Target, a plant basic secretory protein from Agaricomycetes: MNVQNVLLVLRPMPGVAYTTGSRTHKEIHFSVNHIQKSAARAKAEILGVLTHEMVHCFQYNAKGTCPGGLIEGIADWVRLNSGLAPPLWKRGKGNKWDGGYDTTAFFLAWIEEQCGKGTIYQLNAAMNDRPYLESLFQDLTGSSVHELWRLYKLDAASETS

Starting nanobody (VHH): EVQLQASGGGLVQAGGSLRLSCAASRSLEDFKILGWYRQAPGKQRELVASINRLDVTNYPDSVKGRFAISRDNAENTVYLQMNSLKPEDTAVYYCNTKDNRLRQFWGQGTQVTVSS

Co-folded model of the target and the binder:
């Protein structure tokens, strides 16, 4: 990865934030409107959103073939793992392993806990300049992503929380 | 350093059974994936069984239904039960472990020979 500069642009805009730019010069555009709406949680929300967008600056995308839900899920997994999740994020929700954002992030966190620390880092590293293959989950964990999702959903359902 | 000691190989008639053992010098819980591989003369080493921390097992079609991997964490030992053996199962069998950093550790091989 050859990121040389990351520019943070705070401006009025719809939504929350996005990441753009070239391989070497990245920009994170962050809504000041969202910051205002976050009020009492502003510091935690700013740090959480920036954590998510910084992941997009450096993460690999398997030459554009990585599922979008996995892209967003990895970014939110880093946010979750940093203790920066919003209060309403909830484990076990969603119908697809690659549904993205917090749905996928909690699944990836469960994989780290059950299959070994470092697994998500290894997953990202395997997508450097190589197309996405579903077999990556089998190679890294000994289980297909579909079997992992099935087991995760069973585990999440048994907790009654 | 991890030491893996494979044993239990030998000569067996087609249709017979054999149980391989692999004793590890460390807790099996230190590894994310445990496996058995085999290599026949002139062929590439191939996976024949794996088991992960969730006890999910994986087998290639050539051995599925005939081979079973298991582990005993209390004895730090991985097993391969091989049933309905065929001459094409003749190979040197190796146990393998992968840790959380995907470093692989290999045992010494144990020869399995299946006579027709």
């Amino acid at each position: 990865m050859n990121v040389q500069n990351v520019l943070l642009v705070l401006r009025p805009m719809p939504g929350v934030a996005y990441t753009t730019g070239s391989r070497t010069h990245k920009e994170i555009h962050f809504s000041v409107n969202h910051i205002q709406k976050s009020a009492a949680r502003a510091k935690a929300e700013i740090l959480g959103v920036l954590t998510h967008e910084m992941v997009h600056c450096f993460q690999y995308n398997a030459k554009g073939t990585c599922p979008g839900g996995l892209i967003e899920g990895i970014a939110d997994w880093v946010r979750l793992n940093s203790g920066l999740a919003p209060p309403l994020w909830k484990r076990g929700k969603g119908n697809k392993w690659d549904g993205g954002y917090d749905t996928t992030a909690f699944f990836l966190a469960w994989i780290e806990e059950q299959c070994g620390k470092g697994t998500i880092y290894q997953l990202n590293a395997a997508m450097n300049d190589r197309p996405y293959l579903e077999s990556l989950f089998q190679d890294l964990t000994g289980s297909s992503v579909h079997e992992l999702w099935r087991l995760y959903k069973l585990d999440a359902a048994s907790e009654t929380s | 350093e991890v030491q893996l000691q494979a044993s239990g190989g030998g000569l067996v008639q087609a249709g017979g059974s054999l149980r391989l053992s692999c004793a590890a010098s460390r807790s099996l819980e230190d590894f994310k994936i445990l496996g058995w591989y085999r290599q026949a003369p002139g062929k590439q080493r191939e996976l024949v069984a794996s088991i992960n921390r969730l006890d999910v097992t994986n087998y290639p079609d050539s051995v599925k239904g005939r081979f079973a991997i298991s582990r005993d964490n209390a004895e730090n030992t991985v097993y391969l039960q091989m049933n309905s053996l065929k001459p094409e199962d003749t190979a040197v069998y190796y146990c393998n472990t992968k840790d959380n950093r995907l470093r692989q550790f290999w045992g010494q091989g144990t020869q399995v020979t299946v006579s027709s």

The site consisted of helical stretches of the target around Trp110–Gln122 and Gln138–Leu151, with short loops at Gly116–Gly118 and Gly142–Ser143. All three of the nanobody's CDR loops touched it. Numbering is sequential along each chain and follows no antibody scheme. Nothing here was measured: the structures and the outcomes were all computed.

## Step 1: Ile33Asn

Ile33Asn, in CDR1, was strongly disfavored by the calculation relative to the starting design, which remained the template (the best design so far). Ile33 had rested against the target's Thr141 and Gly142. With asparagine, the model could not place the nanobody reliably, so there were no new contacts to read. A polar amide was probably a poor substitute for that hydrocarbon surface.

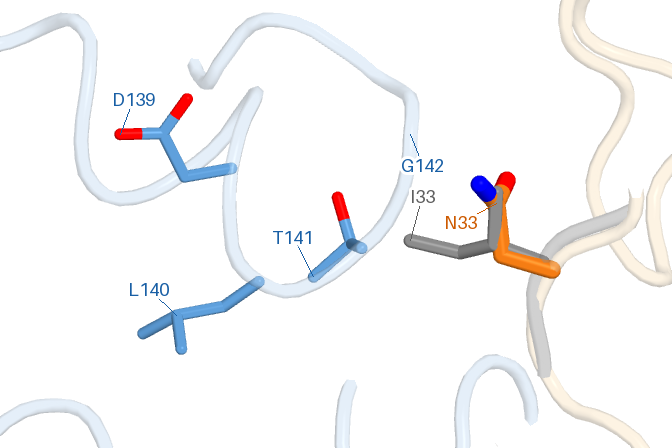
Ile33Asn overlaid on the earlier pose, with the old side chain in gray, the new one in orange, and target residues Asp139 to Gly142 in blue. Only one of the repeated predictions is pictured each time, with dashes for its possible hydrogen bonds; only those that persist from model to model count as bonds in the text.

## Step 2: Arg53Ile

Predicted affinity decreased sharply with Arg53Ile in CDR2. Arg53 had hydrogen-bonded to the backbone of the target's Cys115, at the end of a helix, where carbonyl groups are often free to accept a bond. An isoleucine side chain cannot donate one, which may be why no convincing complex emerged.

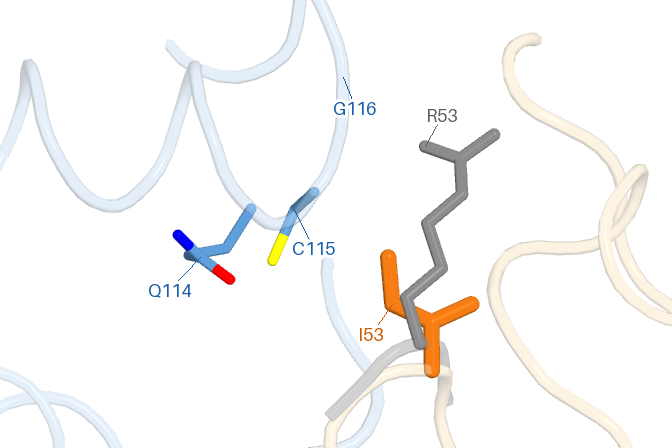
Arg53Ile beside the target's Gln114, Cys115 and Gly116.

## Step 3: Asn100Gly

Asn100Gly, in CDR3, made the nanobody far less likely to bind, by the model. Asn100 had lain against the target's Gly116 while its backbone hydrogen-bonded to Gln122, and the variant had no dependable binding mode. Glycine removes the side chain and frees the backbone, so it may have undermined both interactions.

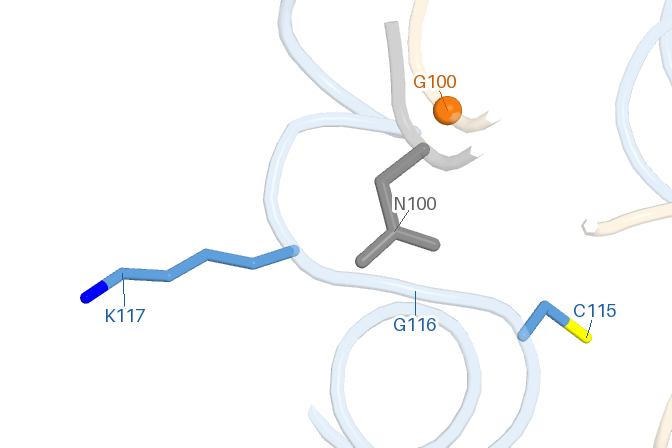
Asn100Gly with the target's Cys115, Gly116 and Lys117.

## Step 4: Ile33Val

The conservative CDR1 change Ile33Val was far inferior by the score. Valine is hydrophobic and branched like isoleucine, and only a carbon smaller, yet the placement of the nanobody became uncertain. Together with Step 1, this suggested that the fit against the target's Thr141 and Gly142 depended on reach and shape, and that being nonpolar was not enough.

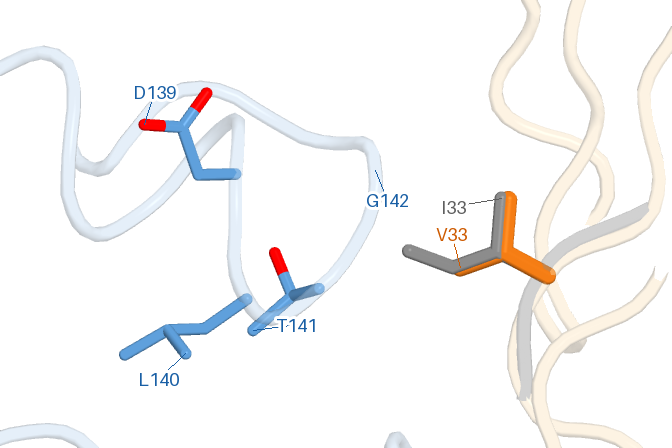
Ile33Val superimposed on the earlier pose, near the target's Leu140, Thr141 and Gly142.

## Step 5: Lys32Arg

With Lys32Arg in CDR1, predicted affinity increased, and the variant became the template. Lysine had touched the target's Cys115 and hydrogen-bonded to Thr119, Gln122 and the backbone of Leu140. Arginine kept those bonds, leaned on Thr119 instead of Cys115, and added a bond to the backbone of Lys117. Its broad guanidinium group donates in several directions, which plausibly suited a spot between the two stretches of the site.

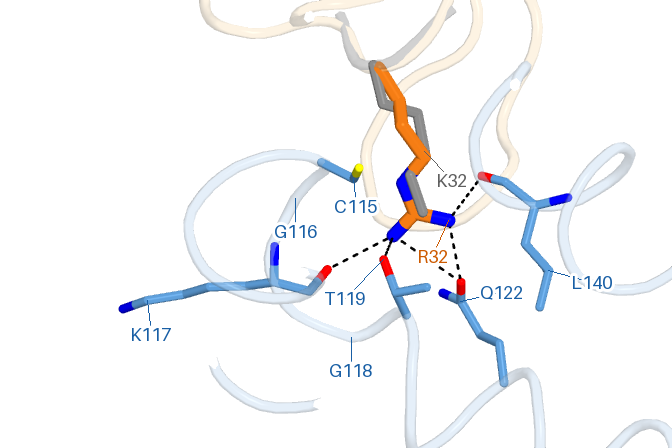
Lys32Arg among the target's Cys115, Lys117, Thr119, Gln122 and Leu140.

## Step 6: Asn100Asp

Asn100Asp was favored by the calculation and was carried forward alongside Arg32. Aspartate has nearly the shape of asparagine, and it preserved the contact with the target's Gly116 and the backbone bond to Gln122. Elsewhere, the nanobody's Arg53 recovered the bond to the Cys115 backbone seen in the starting design. The negative charge may have complemented the target's nearby Lys117, but no salt bridge appeared, and the local contacts did not explain the gain.

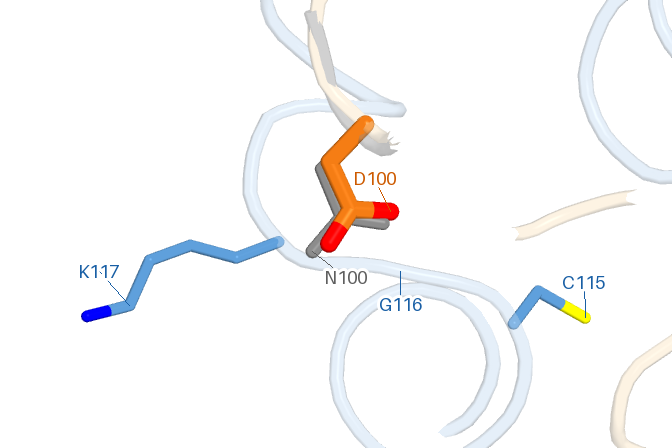
Asn100Asp next to the target's Cys115, Gly116 and Lys117.

## Step 7: Arg32Lys

The reversal Arg32Lys was inferior by the score, so arginine stayed. Lysine still bonded to the target's Thr119, Gln122 and Leu140 backbone, but missed the backbone of Lys117. Since both side chains are positive, the difference probably lay in hydrogen-bond geometry.

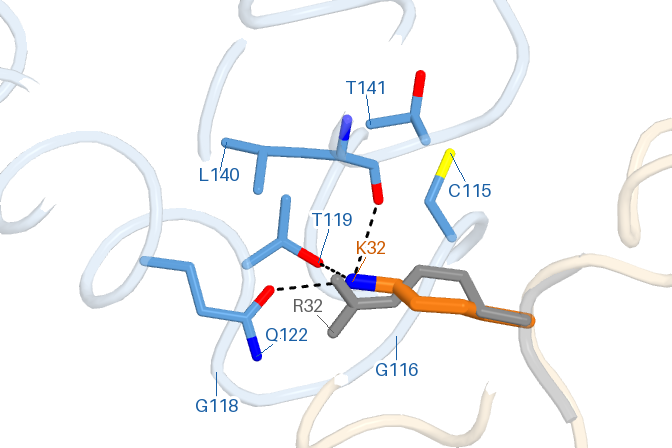
Arg32Lys with the target's Thr119, Gln122 and Leu140.

## Step 8: Leu54Asp

Leu54Asp, in CDR2, caused a large decrease in predicted affinity. Leu54 had nestled against the target's Trp110 and Gln114, and the variant could not be positioned with confidence. A short carboxylate is costly to strip of water and would offer little to a tryptophan ring.

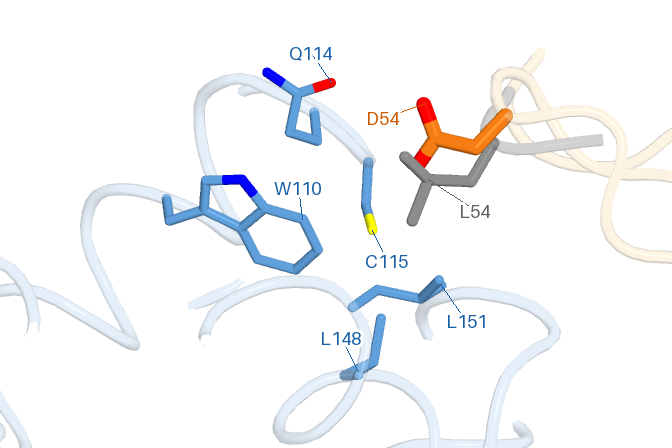
Leu54Asp laid onto the earlier pose, facing the target's Trp110, Gln114 and Leu151.

## Step 9: Leu54Arg

Leu54Arg put the opposite charge at the same position and was heavily disfavored by the calculation. No trustworthy arrangement replaced leucine's contacts with the target's Trp110 and Gln114. With both signs faring badly, the likely problem was a charged group on a largely hydrophobic patch.

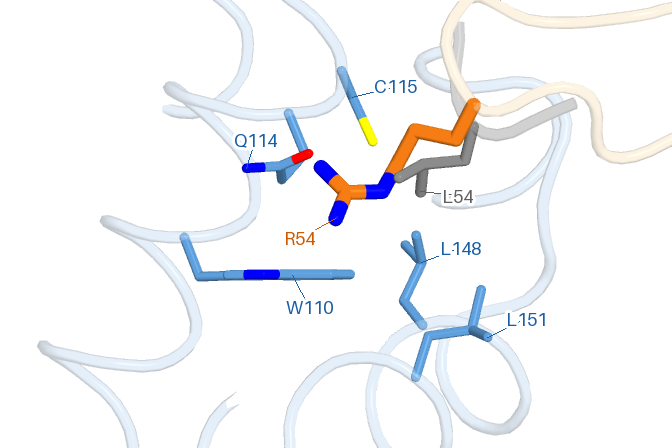
Leu54Arg overlaid on the earlier pose, by the target's Trp110, Gln114 and Leu148.

## Step 10: Asn58Ser

Asn58Ser, in CDR2, made the nanobody more likely to bind, by the model, and joined Arg32 and Asp100 in the template. In the previous template, Asn58 had hydrogen-bonded to the backbone of the target's Gly142. Serine retained that bond and formed another to Gln138. The compact hydroxyl, which can both donate and accept, seemed to fit between these partners better than the amide.

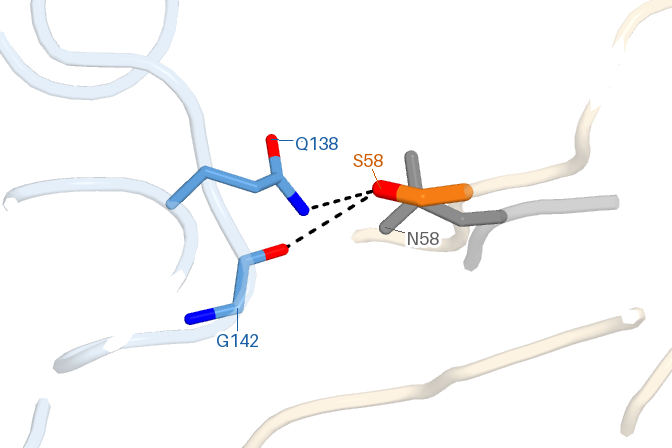
Asn58Ser with the target's Gln138 and Gly142.

## Step 11: Leu54Arg

Repeated on the Ser58 template, Leu54Arg was again far inferior by the score. Leucine had still been lying against the target's Trp110 and Gln114, and arginine once more left the complex poorly defined. The extra bond at position 58 apparently could not compensate.

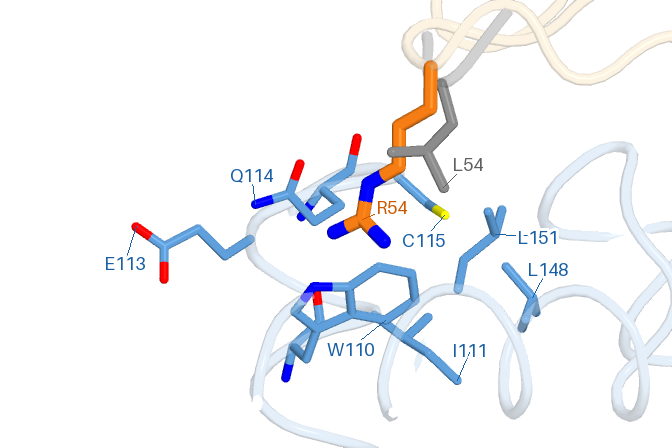
Leu54Arg superimposed on the earlier pose, with the target's Trp110, Glu113, Gln114 and Leu151.

## Step 12: Asp100Ser

Predicted affinity fell steeply with Asp100Ser. The backbone bond to the target's Gln122 survived, but the smaller side chain no longer touched Gly116. The other loops shifted too: the nanobody's Arg32, Arg53 and Ser58 lost their bonds to the target backbone at Lys117, Cys115 and Gly142, respectively.

In exchange, Arg32 bonded to the Cys115 backbone, and the nanobody's Asn52 and Leu54 met the target's Gly142 and Leu151. The spread of these effects suggested that position 100 helped to seat the whole interface.

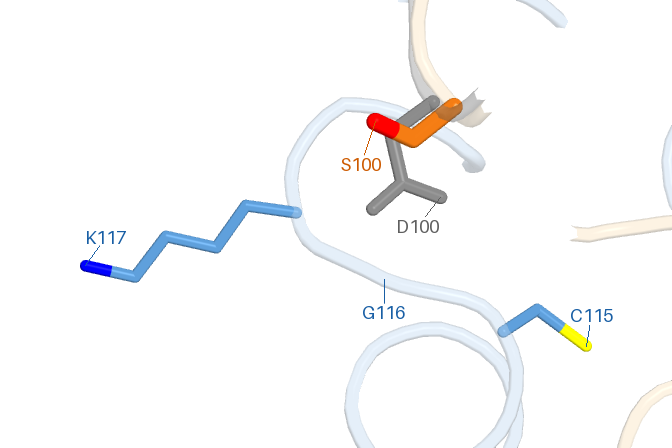
Asp100Ser beside the target's Cys115, Gly116 and Lys117.

## Step 13: Arg32Lys

Arg32Lys, now with Ser58 present, was disfavored by the calculation. Lysine kept the bonds to the target's Thr119, Gln122 and Leu140, but gave up the Lys117 backbone bond and the close packing against Thr119. The nanobody's Asp100 also lost touch with the target's Gly116, hinting that Arg32 and Asp100 supported each other on this loop.

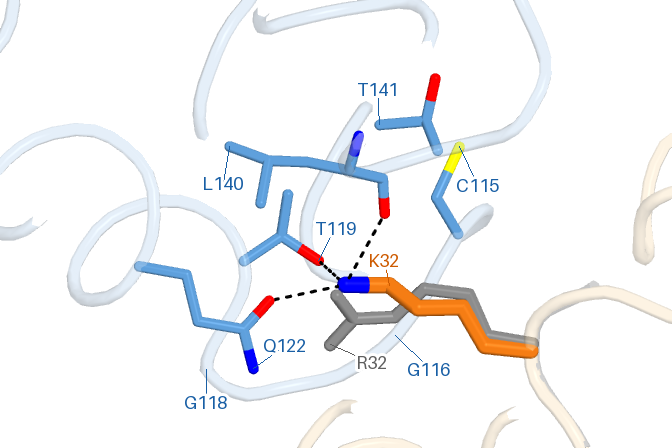
Arg32Lys near the target's Gly116, Thr119, Gln122 and Leu140.

## Step 14: Leu54Lys

Leu54Lys left the design much less likely to bind, by the model. Where leucine had engaged the target's Trp110 and Gln114, lysine gave no reliable complex. Its long hydrocarbon stem evidently could not stand in for a branched, uncharged side chain.

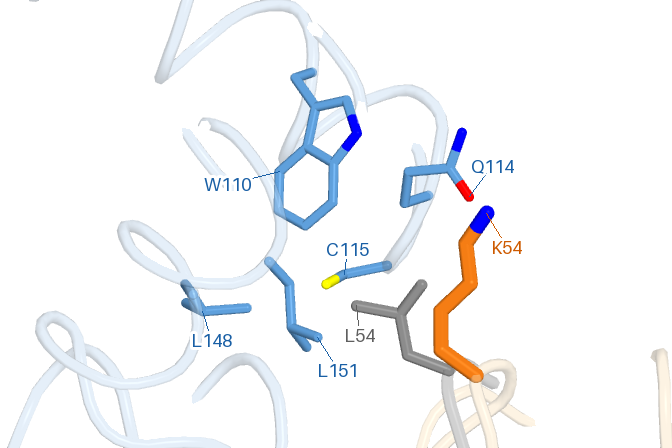
Leu54Lys laid onto the earlier pose, near the target's Trp110, Gln114 and Leu151.

## Step 15: Ser58Ala

Ser58Ala brought a large drop in predicted affinity. Alanine lacks the hydroxyl available for serine's bonds to the target's Gln138 and Gly142 backbone, and the model no longer settled on a binding mode. Serine's advantage over asparagine was therefore unlikely to be a matter of small size alone.

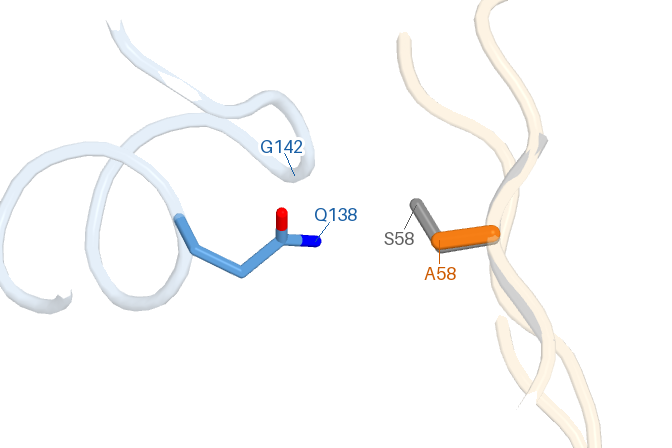
Ser58Ala overlaid on the earlier pose, with the target's Gln138 and Gly142.

## Step 16: Asp100Glu

Asp100Glu was inferior by the score, though less drastically than serine had been. Glutamate kept the charge, the contact with the target's Gly116 and the backbone bond to Gln122. However, the nanobody's Arg32 switched from the target's Lys117 backbone to that of Cys115, and Ser58 lost its bond to the target's Gly142, which Asn52 now touched. The extra methylene may have nudged the nanobody out of its preferred seat.

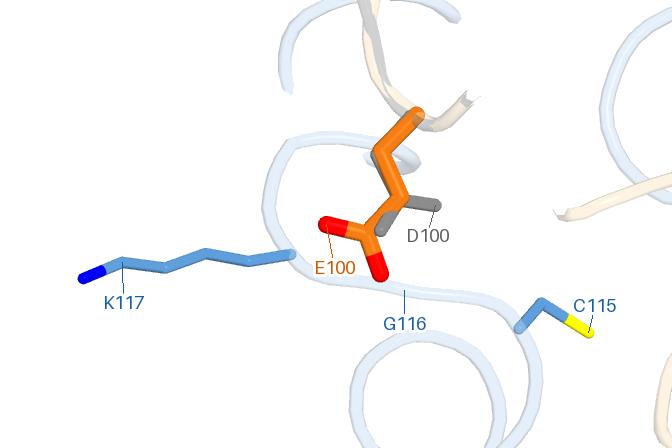
Asp100Glu next to the target's Cys115, Gly116 and Lys117.

## Step 17: Arg32Thr

The calculation strongly disfavored Arg32Thr. Arginine had linked the target's Lys117, Thr119 and Gln122 with Leu140, whereas the variant yielded no credible placement. Threonine can hydrogen-bond, but it is uncharged and was probably too short to span those partners.

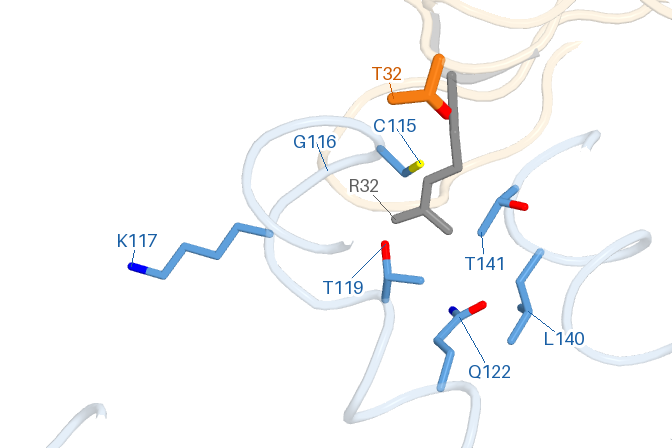
Arg32Thr among the target's Lys117, Thr119, Gln122 and Leu140.

## What the predictions favored

The best design was the template from Step 10, carrying Lys32Arg, Asn58Ser and Asn100Asp. It was far superior to the start by the score, and its interface was predicted with confidence.

Final sequence: EVQLQASGGGLVQAGGSLRLSCAASRSLEDFRILGWYRQAPGKQRELVASINRLDVTSYPDSVKGRFAISRDNAENTVYLQMNSLKPEDTAVYYCNTKDDRLRQFWGQGTQVTVSS

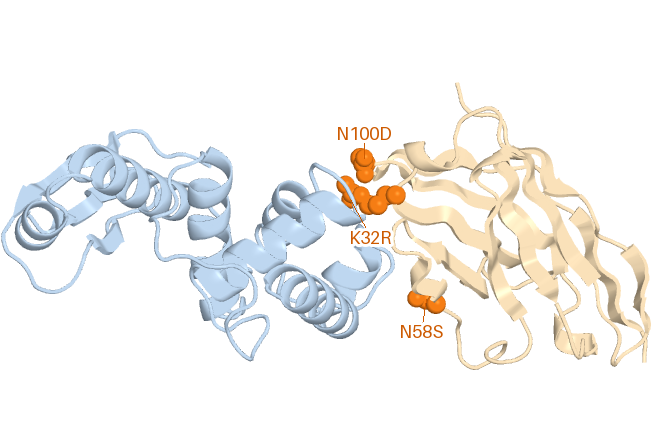
The whole final complex, with the target in pale blue, the nanobody in pale orange, and the changed side chains Arg32, Ser58 and Asp100 as orange spheres.

The predictions favored a binder that hydrogen-bonded to this target's exposed backbone with side chains of the proper length. Arginine at 32 bridged the two stretches of the site, arginine at 53 reached Cys115, and serine at 58 joined Gln138 and Gly142. At 100, aspartate suited the target's Gly116 loop best of the residues tried. The nanobody's Asn52, Val56, Lys98 and Leu102 also made contact, but were never varied, so their preferences remained unknown.

The nonpolar contacts called for isoleucine at 33, over the target's Thr141 and Gly142, and leucine at 54, against Trp110 and Gln114. By the model, the things to avoid were a charge of either sign at 54, a smaller or polar residue at 33, isoleucine at 53, loss of the hydroxyl at 58, lysine or threonine at 32, and a side chain shorter or longer than aspartate at 100.